The target was a bacterial stress-response A/B barrel domain-containing protein. Its site centered on a β-sheet, especially the C-terminal strand, with a loop on one side and a helix on the other.

Target sequence: MKHNIIVKWKDRETNKRIEQIKAIFNETLSIPGIHEVTYTFNCIDRPNRYDLMITIDMDEEALAAYDASDPHHEWKETFGDLIEKKAIFDYQ

The starting binder was an 82-residue minibinder with three helices: NNDDDVPDEPGGMTRSDVQNIAQAIARQVVAHMDKNGISPDEMEAKIRRSFAASAPSMNDFDRRQSGRLLEATIAKIRKMKQ

In silico complex, binder last:
Amino acid sequence: MKHNIIVKWKDRETNKRIEQIKAIFNETLSIPGIHEVTYTFNCIDRPNRYDLMITIDMDEEALAAYDASDPHHEWKETFGDLIEKKAIFDYQ
Amino acid sequence: NNDDDVPDEPGGMTRSDVQNIAQAIARQVVAHMDKNGISPDEMEAKIRRSFAASAPSMNDFDRRQSGRLLEATIAKIRKMKQ
Repeated sequence: MKHNIIVKWKDRETNKRIEQIKAIFNETLSIPGIHEVTYTFNCIDRPNRYDLMITIDMDEEALAAYDASDPHHEWKETFGDLIEKKAIFDYQ
Repeated sequence: NNDDDVPDEPGGMTRSDVQNIAQAIARQVVAHMDKNGISPDEMEAKIRRSFAASAPSMNDFDRRQSGRLLEATIAKIRKMKQ
């Protein structure tokens, strides 16, 4: 399963904090069934674009553990208020 | 497209947001389909199953926004696979 988190920041300068974001999501790799985390930046400098897509390659059964995890809560606490718009898209 | 920059509802994704996000996801999904030999009909069924599993835990607003993205993404996938 691919769990995609797509964000548009309130301030595009938030992308400069990518190493902090990576550190948070790297902690998810210790959860059984999480295999890889990848990061896609939108390289087109236009209005109304997304800024970052975080893709988590996981077993479907790992989603509940991810949702309850400390790194997931840290993500929401640290960056949640910096997000203008968020979308989730999952597929197998 | 000024109309595409106005949200359909307060705090929601604009039409431009939905199309840009749907395009980005559809590219990833089509690459996955090509690698694994998944047809557009099979991929649509998998995506709708995942949405149905997640939808009960969403509030009404999030479910509506996710539904808009779902339909736009499926449409992009099918167009890319024509």

The structures and outcomes described here are all computed predictions, with no measurements behind them.

At the start, the binder's first helix laid Ile21 and Ile25 across a hydrophobic patch formed by target Ile6, Tyr50 and Phe89. Binder Ile47, Leu69 and Thr73 closed around Phe89 from the other two helices, while binder Gln28, Val29, His32 and Met43 surrounded target Tyr91. Each design was built on the best design so far and compared with it.

The I25L replacement, in the first helix, was predicted to roughly match the starting design as a binder. Leucine kept target Phe89 but traded Ile6 for Met53, and binder Gln28 lost its hydrogen bonds to target Asn4 and Thr55. The patch seemed to accept either aliphatic shape, and Ile25 stayed.

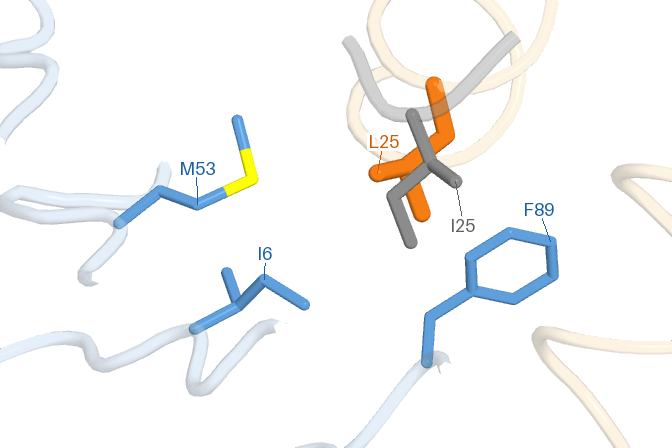
I25L beside target Ile6, Met53 and Phe89, with the old side chain in gray, the new one in orange and target residues in blue. Dashes in these pictures mark polar contacts in a single prediction; the text counts only contacts that most of the models share.

The H32M design's modelled binding fell short of the start. Histidine, farther along the first helix, had rested against target Tyr91 and Gln92 and hydrogen-bonded to the Gln92 backbone. Methionine kept only the Tyr91 contact, and binder Gln28 lost its hydrogen bonds to the target. New contacts at target Ile88 and Asp90 apparently did not compensate, so His32 was retained.

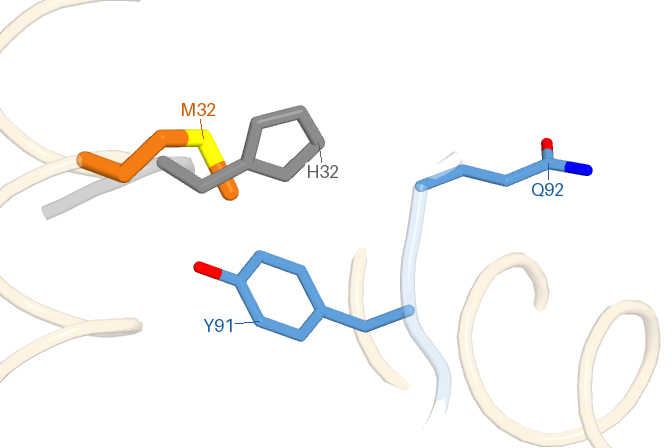
H32M with target Tyr91 and Gln92.

The modelling suggested that I21M left recognition of the target about the same. Methionine still reached target Ile6 but let go of Tyr50. A flexible hydrophobic chain seemed an adequate substitute for a branched one, but the replacement was not kept.

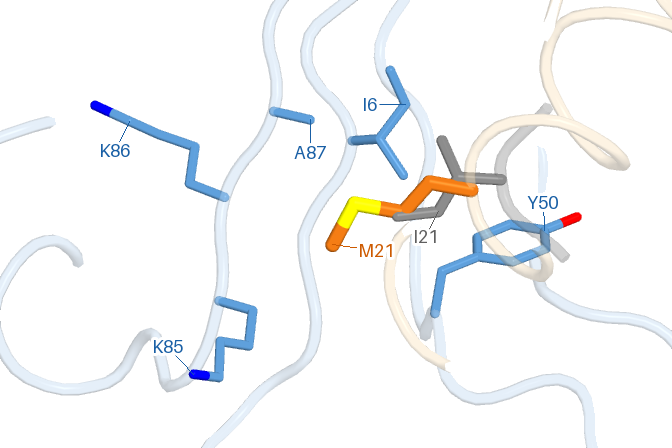
I21M among target Ile6, Tyr50, Lys85, Lys86 and Ala87.

With S50G installed in the second helix, the design was predicted to be a far superior binder. Serine had only grazed target Asp90, Tyr91 and Gln92, and glycine did little more. The difference lay nearby: binder Lys46 now lay against target Gln92 and formed a backbone-to-backbone hydrogen bond with it, and binder Ile47 reached Tyr91. Removing the side chain probably let the helix settle against the target's C-terminus, outweighing glycine's usual cost to a helix. Binder Ile21 lost target Ile6, and Gln28 again lost its bonds to Asn4 and Thr55, yet this became the best design so far.

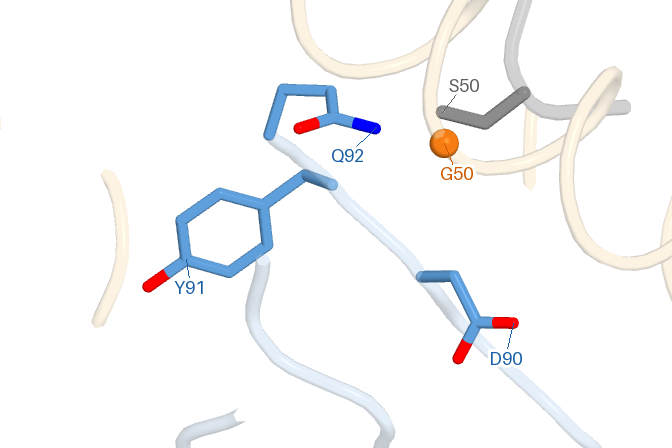
S50G opposite target Asp90, Tyr91 and Gln92.

Following M13F and K46R, the binder was expected to hold the target less tightly than the S50G design. In the loop before the first helix, phenylalanine spread from methionine's contact with target Ala87 onto Lys85 and Lys86. Arginine still hydrogen-bonded to the backbone of target Gln92, but the bond between the two backbones was gone. That loss may have mattered, although the replacements could not be judged separately. Both were dropped.

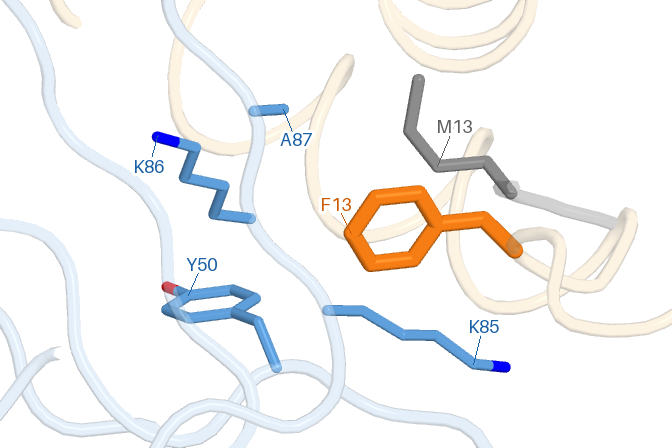
M13F near target Tyr50, Lys85, Lys86 and Ala87.

Pairing H32N with R49P was computed to be strongly unfavorable for binding. Asparagine hydrogen-bonded to target Tyr91, which histidine only brushed in this background. Proline gave up binder Arg49's glancing contact with target Gln92, and binder Met43 came off Tyr91. Proline lacks the amide hydrogen a helix needs, so distortion of the second helix was a plausible cause, though it was not tested alone.

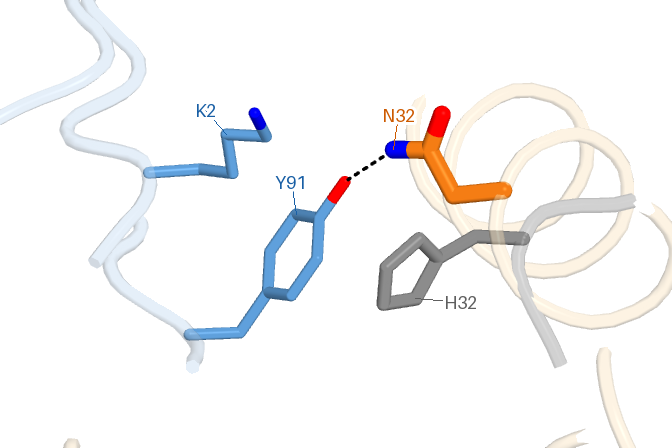
H32N with target Lys2 and Tyr91.

When D17E and I21M went in together, the best design so far was outperformed in predicted binding. Asp17, in the binder's first helix, had formed a salt bridge with target Lys85. The longer glutamate bridged both Lys8 and Lys85 and leaned on target Asn48, despite approaching the like charge of target Glu84. Methionine touched target Ile6 and Tyr50, where isoleucine had by now held only Tyr50. Since I21M had been neutral earlier, glutamate's reach was an attractive explanation, but that comparison had lacked Gly50. Both replacements were carried forward.

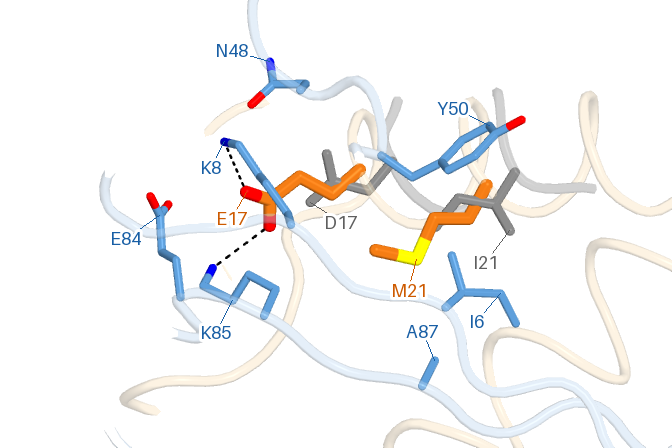
D17E and I21M with target Ile6, Lys8, Asn48, Tyr50, Glu84 and Lys85.

The N20Q design's predicted binding paralleled that of the new best design. Asn20, in the first helix, had hydrogen-bonded to the backbone of target Asn48 and rested on target Arg49. Glutamine touched both loop residues and bonded to Arg49 instead. It looked like an even exchange between similar amides, and Asn20 stayed.

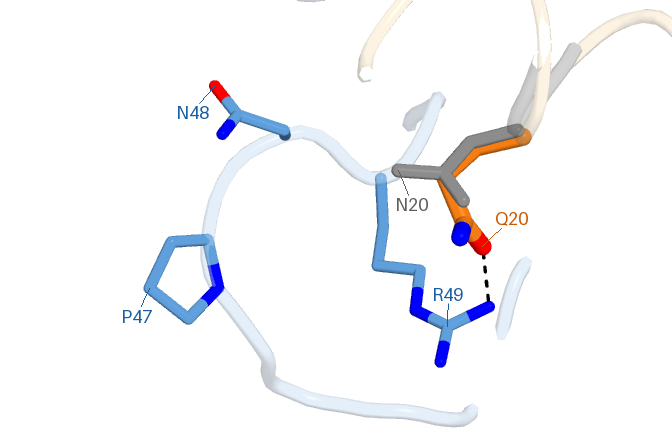
N20Q beside target Pro47, Asn48 and Arg49.

The calculations suggested that K46F hindered recognition of the target. Phenylalanine preserved both the backbone hydrogen bond and the packing with target Gln92, so the contacts did not explain the decline. Lys46 was retained.

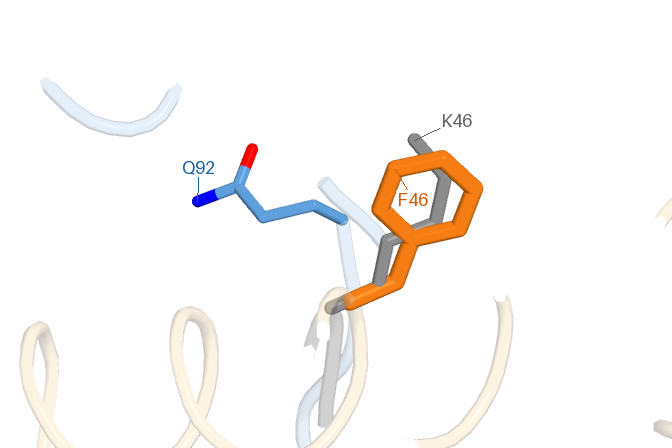
K46F next to target Gln92.

With N20Y and I25K in the first helix, the design was modelled as a far inferior binder. Tyrosine lay on target Asn48 and Arg49 without asparagine's hydrogen bond. Lysine left target Ile6, touched Met53 and Phe89, and hydrogen-bonded to Asn4. Such a bond would hardly repay the cost of burying a charge in a hydrophobic patch, although the tyrosine may have contributed too.

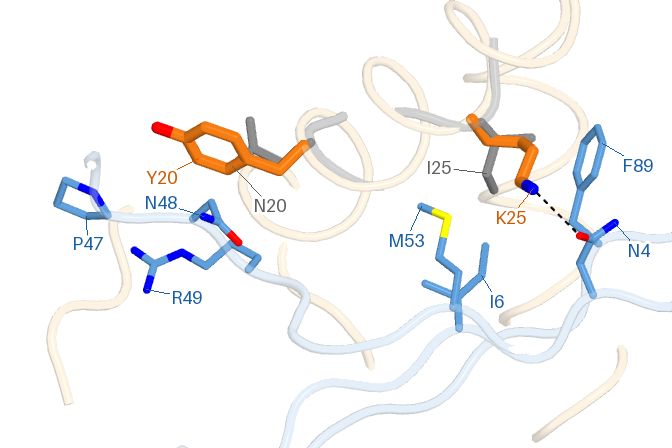
I25K and N20Y with target Asn4, Ile6, Asn48, Arg49, Met53 and Phe89.

After A53Y and S66I, the binder was predicted to bind far less tightly. Ala53, in the second helix, had touched target Glu60, while Ser66, in the third, had sat against target Ile88 and hydrogen-bonded to its backbone. The new design could not be placed reliably on the target, leaving no contacts to interpret. Isoleucine cannot make serine's side-chain hydrogen bond, and tyrosine may have been too bulky, so either could have been responsible.

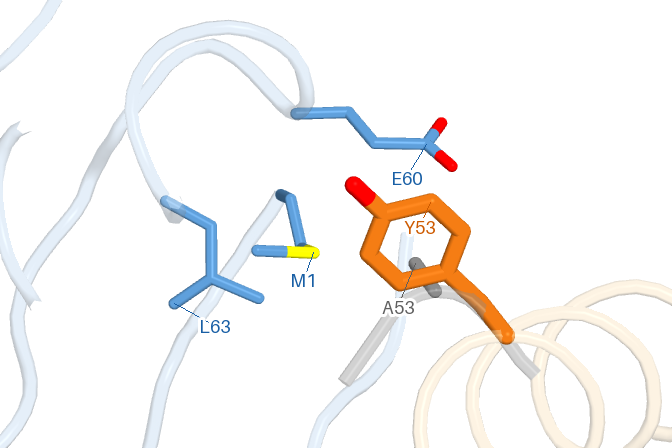
A53Y with target Met1, Glu60 and Leu63.

Combining N20Q and I25L had no appreciable effect on computed binding. Glutamine kept target Arg49 but lost the bond to Asn48, and leucine added target Met53 to Ile6 and Phe89. Binder Val29 gained contact with Phe89 as binder Leu69 lost it. These conservative replacements were as neutral together as apart, and neither was adopted.

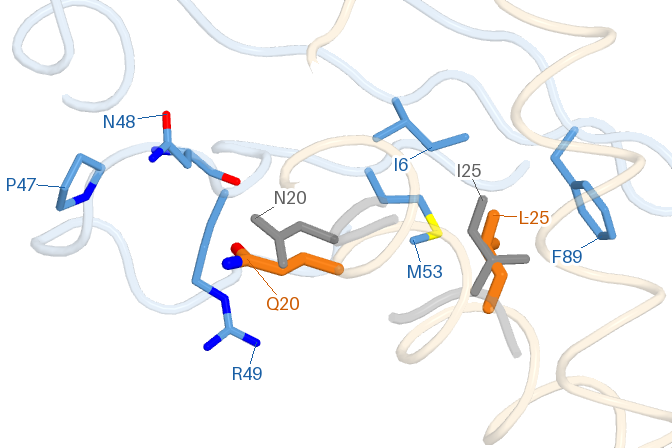
I25L and N20Q with target Ile6, Asn48, Arg49, Met53 and Phe89.

When K46R and S66D were introduced, the best design so far remained the better predicted binder. Arginine kept lysine's contacts and added a hydrogen bond to the backbone of target Gln92, while aspartate preserved serine's contacts with target Ile88. The losses came elsewhere: binder Met13 left target Lys85 and Ala87, and binder Asp62 lost its salt bridge to target Lys86. The pair may have loosened the hold on that stretch of strand.

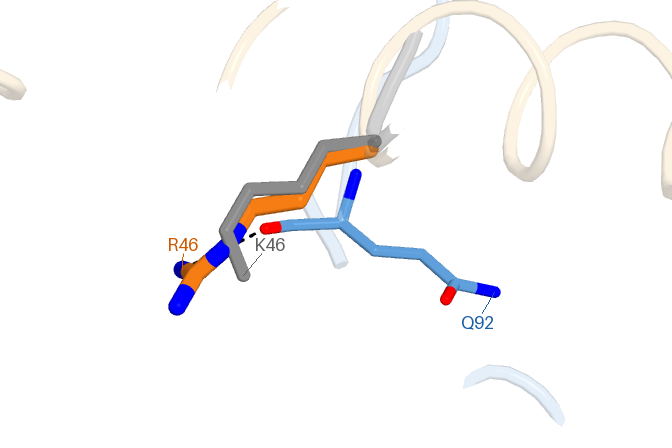
K46R beside target Gln92.

The design carrying K46G and L69Q fell far below the best design so far in modelled binding. Glycine lost the backbone hydrogen bond to target Gln92 and merely skimmed the C-terminus. In the third helix, glutamine touched target Ala87 where leucine had covered Phe89, and binder Ser66 stopped packing against target Ile88. A more flexible second helix and a less sheltered Phe89 were both reasonable explanations.

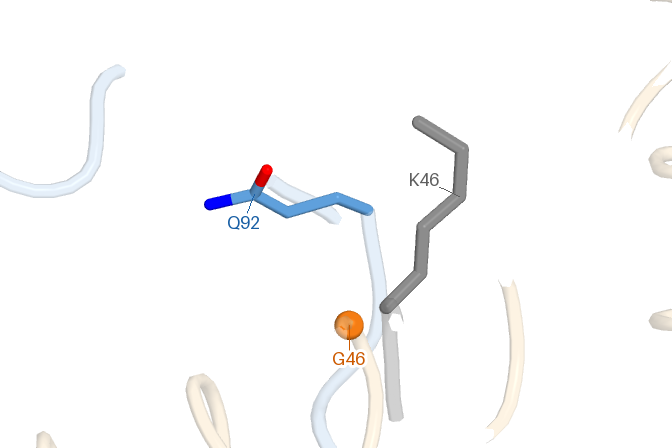
K46G with target Gln92.

The modelling suggested that M13V with I25D severely impaired recognition. Binder Met13 had lain on target Lys85 and Ala87, and Ile25 on target Ile6 and Phe89, but no trustworthy bound arrangement emerged for their replacements. As in the I25K design, a charge in the hydrophobic patch was the likely problem, though shortening the loop side chain could also have hurt.

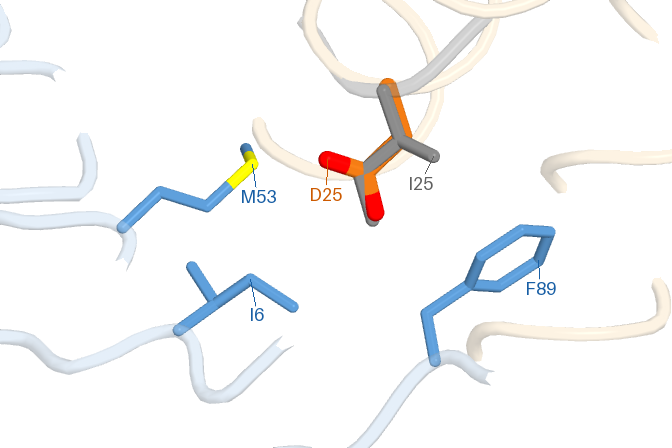
I25D laid onto the earlier design's pose, with target Ile6, Met53 and Phe89.

With E17D and I47R installed, the design was expected to be a much poorer binder. Its position on the target was also uncertain. Returning to aspartate shortened the side chain that had reached target Lys8, while arginine put a charge where isoleucine had nestled against target Phe89 and Tyr91. Earlier designs had docked with Asp17, so suspicion fell mainly on the arginine, without proof.

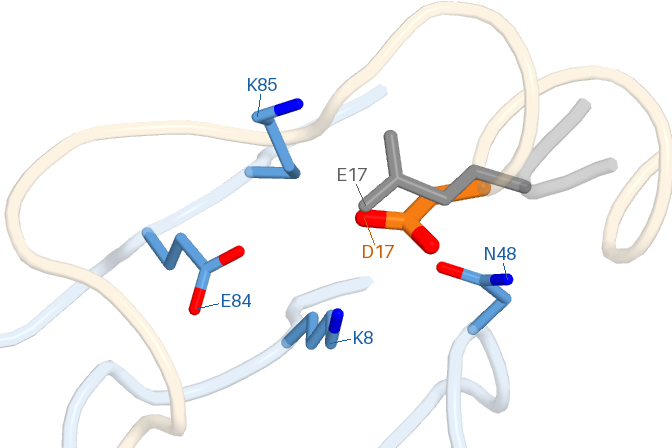
E17D superimposed on the earlier design's pose, with target Lys8, Asn48, Glu84 and Lys85.

Following A53L and S57Y, both in the second helix, the binder was predicted to bind more tightly. Leucine kept alanine's contact with target Glu60. Tyrosine exchanged serine's hydrogen bond to target Asp67 for packing across Leu63, Ala64 and Asp67, and binder Leu69 gained contact with target Ala87. Broader nonpolar coverage of the target helix probably explained the gain, though the credit belonged to the pair. Both were kept.

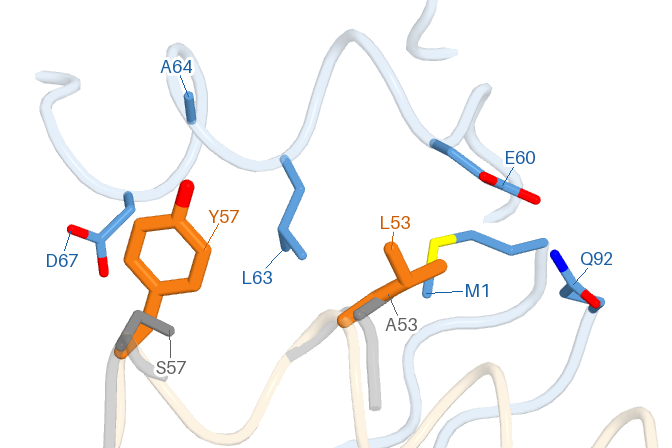
A53L and S57Y with target Glu60, Leu63, Ala64 and Asp67.

That design was the best overall, carrying D17E, I21M, S50G, A53L and S57Y. Its predicted binding was far better than the start's, and its interface was modelled with confidence.

Final sequence: NNDDDVPDEPGGMTRSEVQNMAQAIARQVVAHMDKNGISPDEMEAKIRRGFALSAPYMNDFDRRQSGRLLEATIAKIRKMKQ

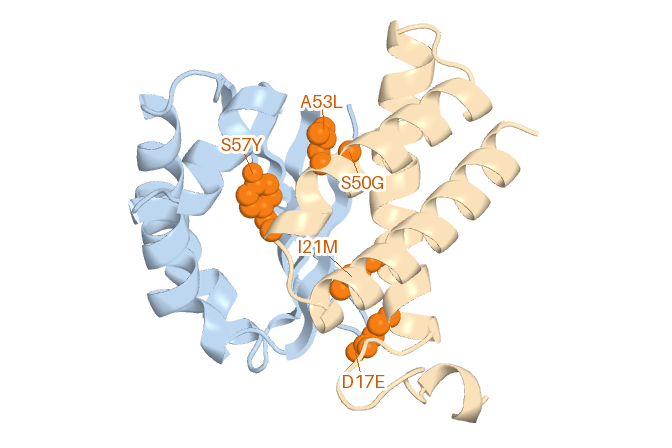
The whole final complex, with the target in pale blue, the binder in pale orange and side chains that differ from the start as orange spheres.

The predictions favored a hydrophobic center, with binder positions 21, 25, 47 and 69 covering target Ile6, Tyr50, Phe89 and Tyr91. Isoleucine or methionine served at 21, and isoleucine or leucine at 25. At the target's C-terminus they favored glycine at binder position 50, the clearest single gain, along with histidine at 32 and lysine at 46, whose backbone bonded to target Gln92. At the edges they favored glutamate at 17 reaching target Lys8 and Lys85, adopted together with methionine at 21, and leucine at 53 paired with tyrosine at 57 against the target helix. Either amide suited position 20, and serine remained the choice at 66 beside the backbone of target Ile88.

The predictions argued directly against methionine at binder position 32 and phenylalanine at 46. From paired replacements, and so less certainly, they also argued against charges at 25 or 47, a polar side chain at 69, glycine at 46 and proline within the second helix.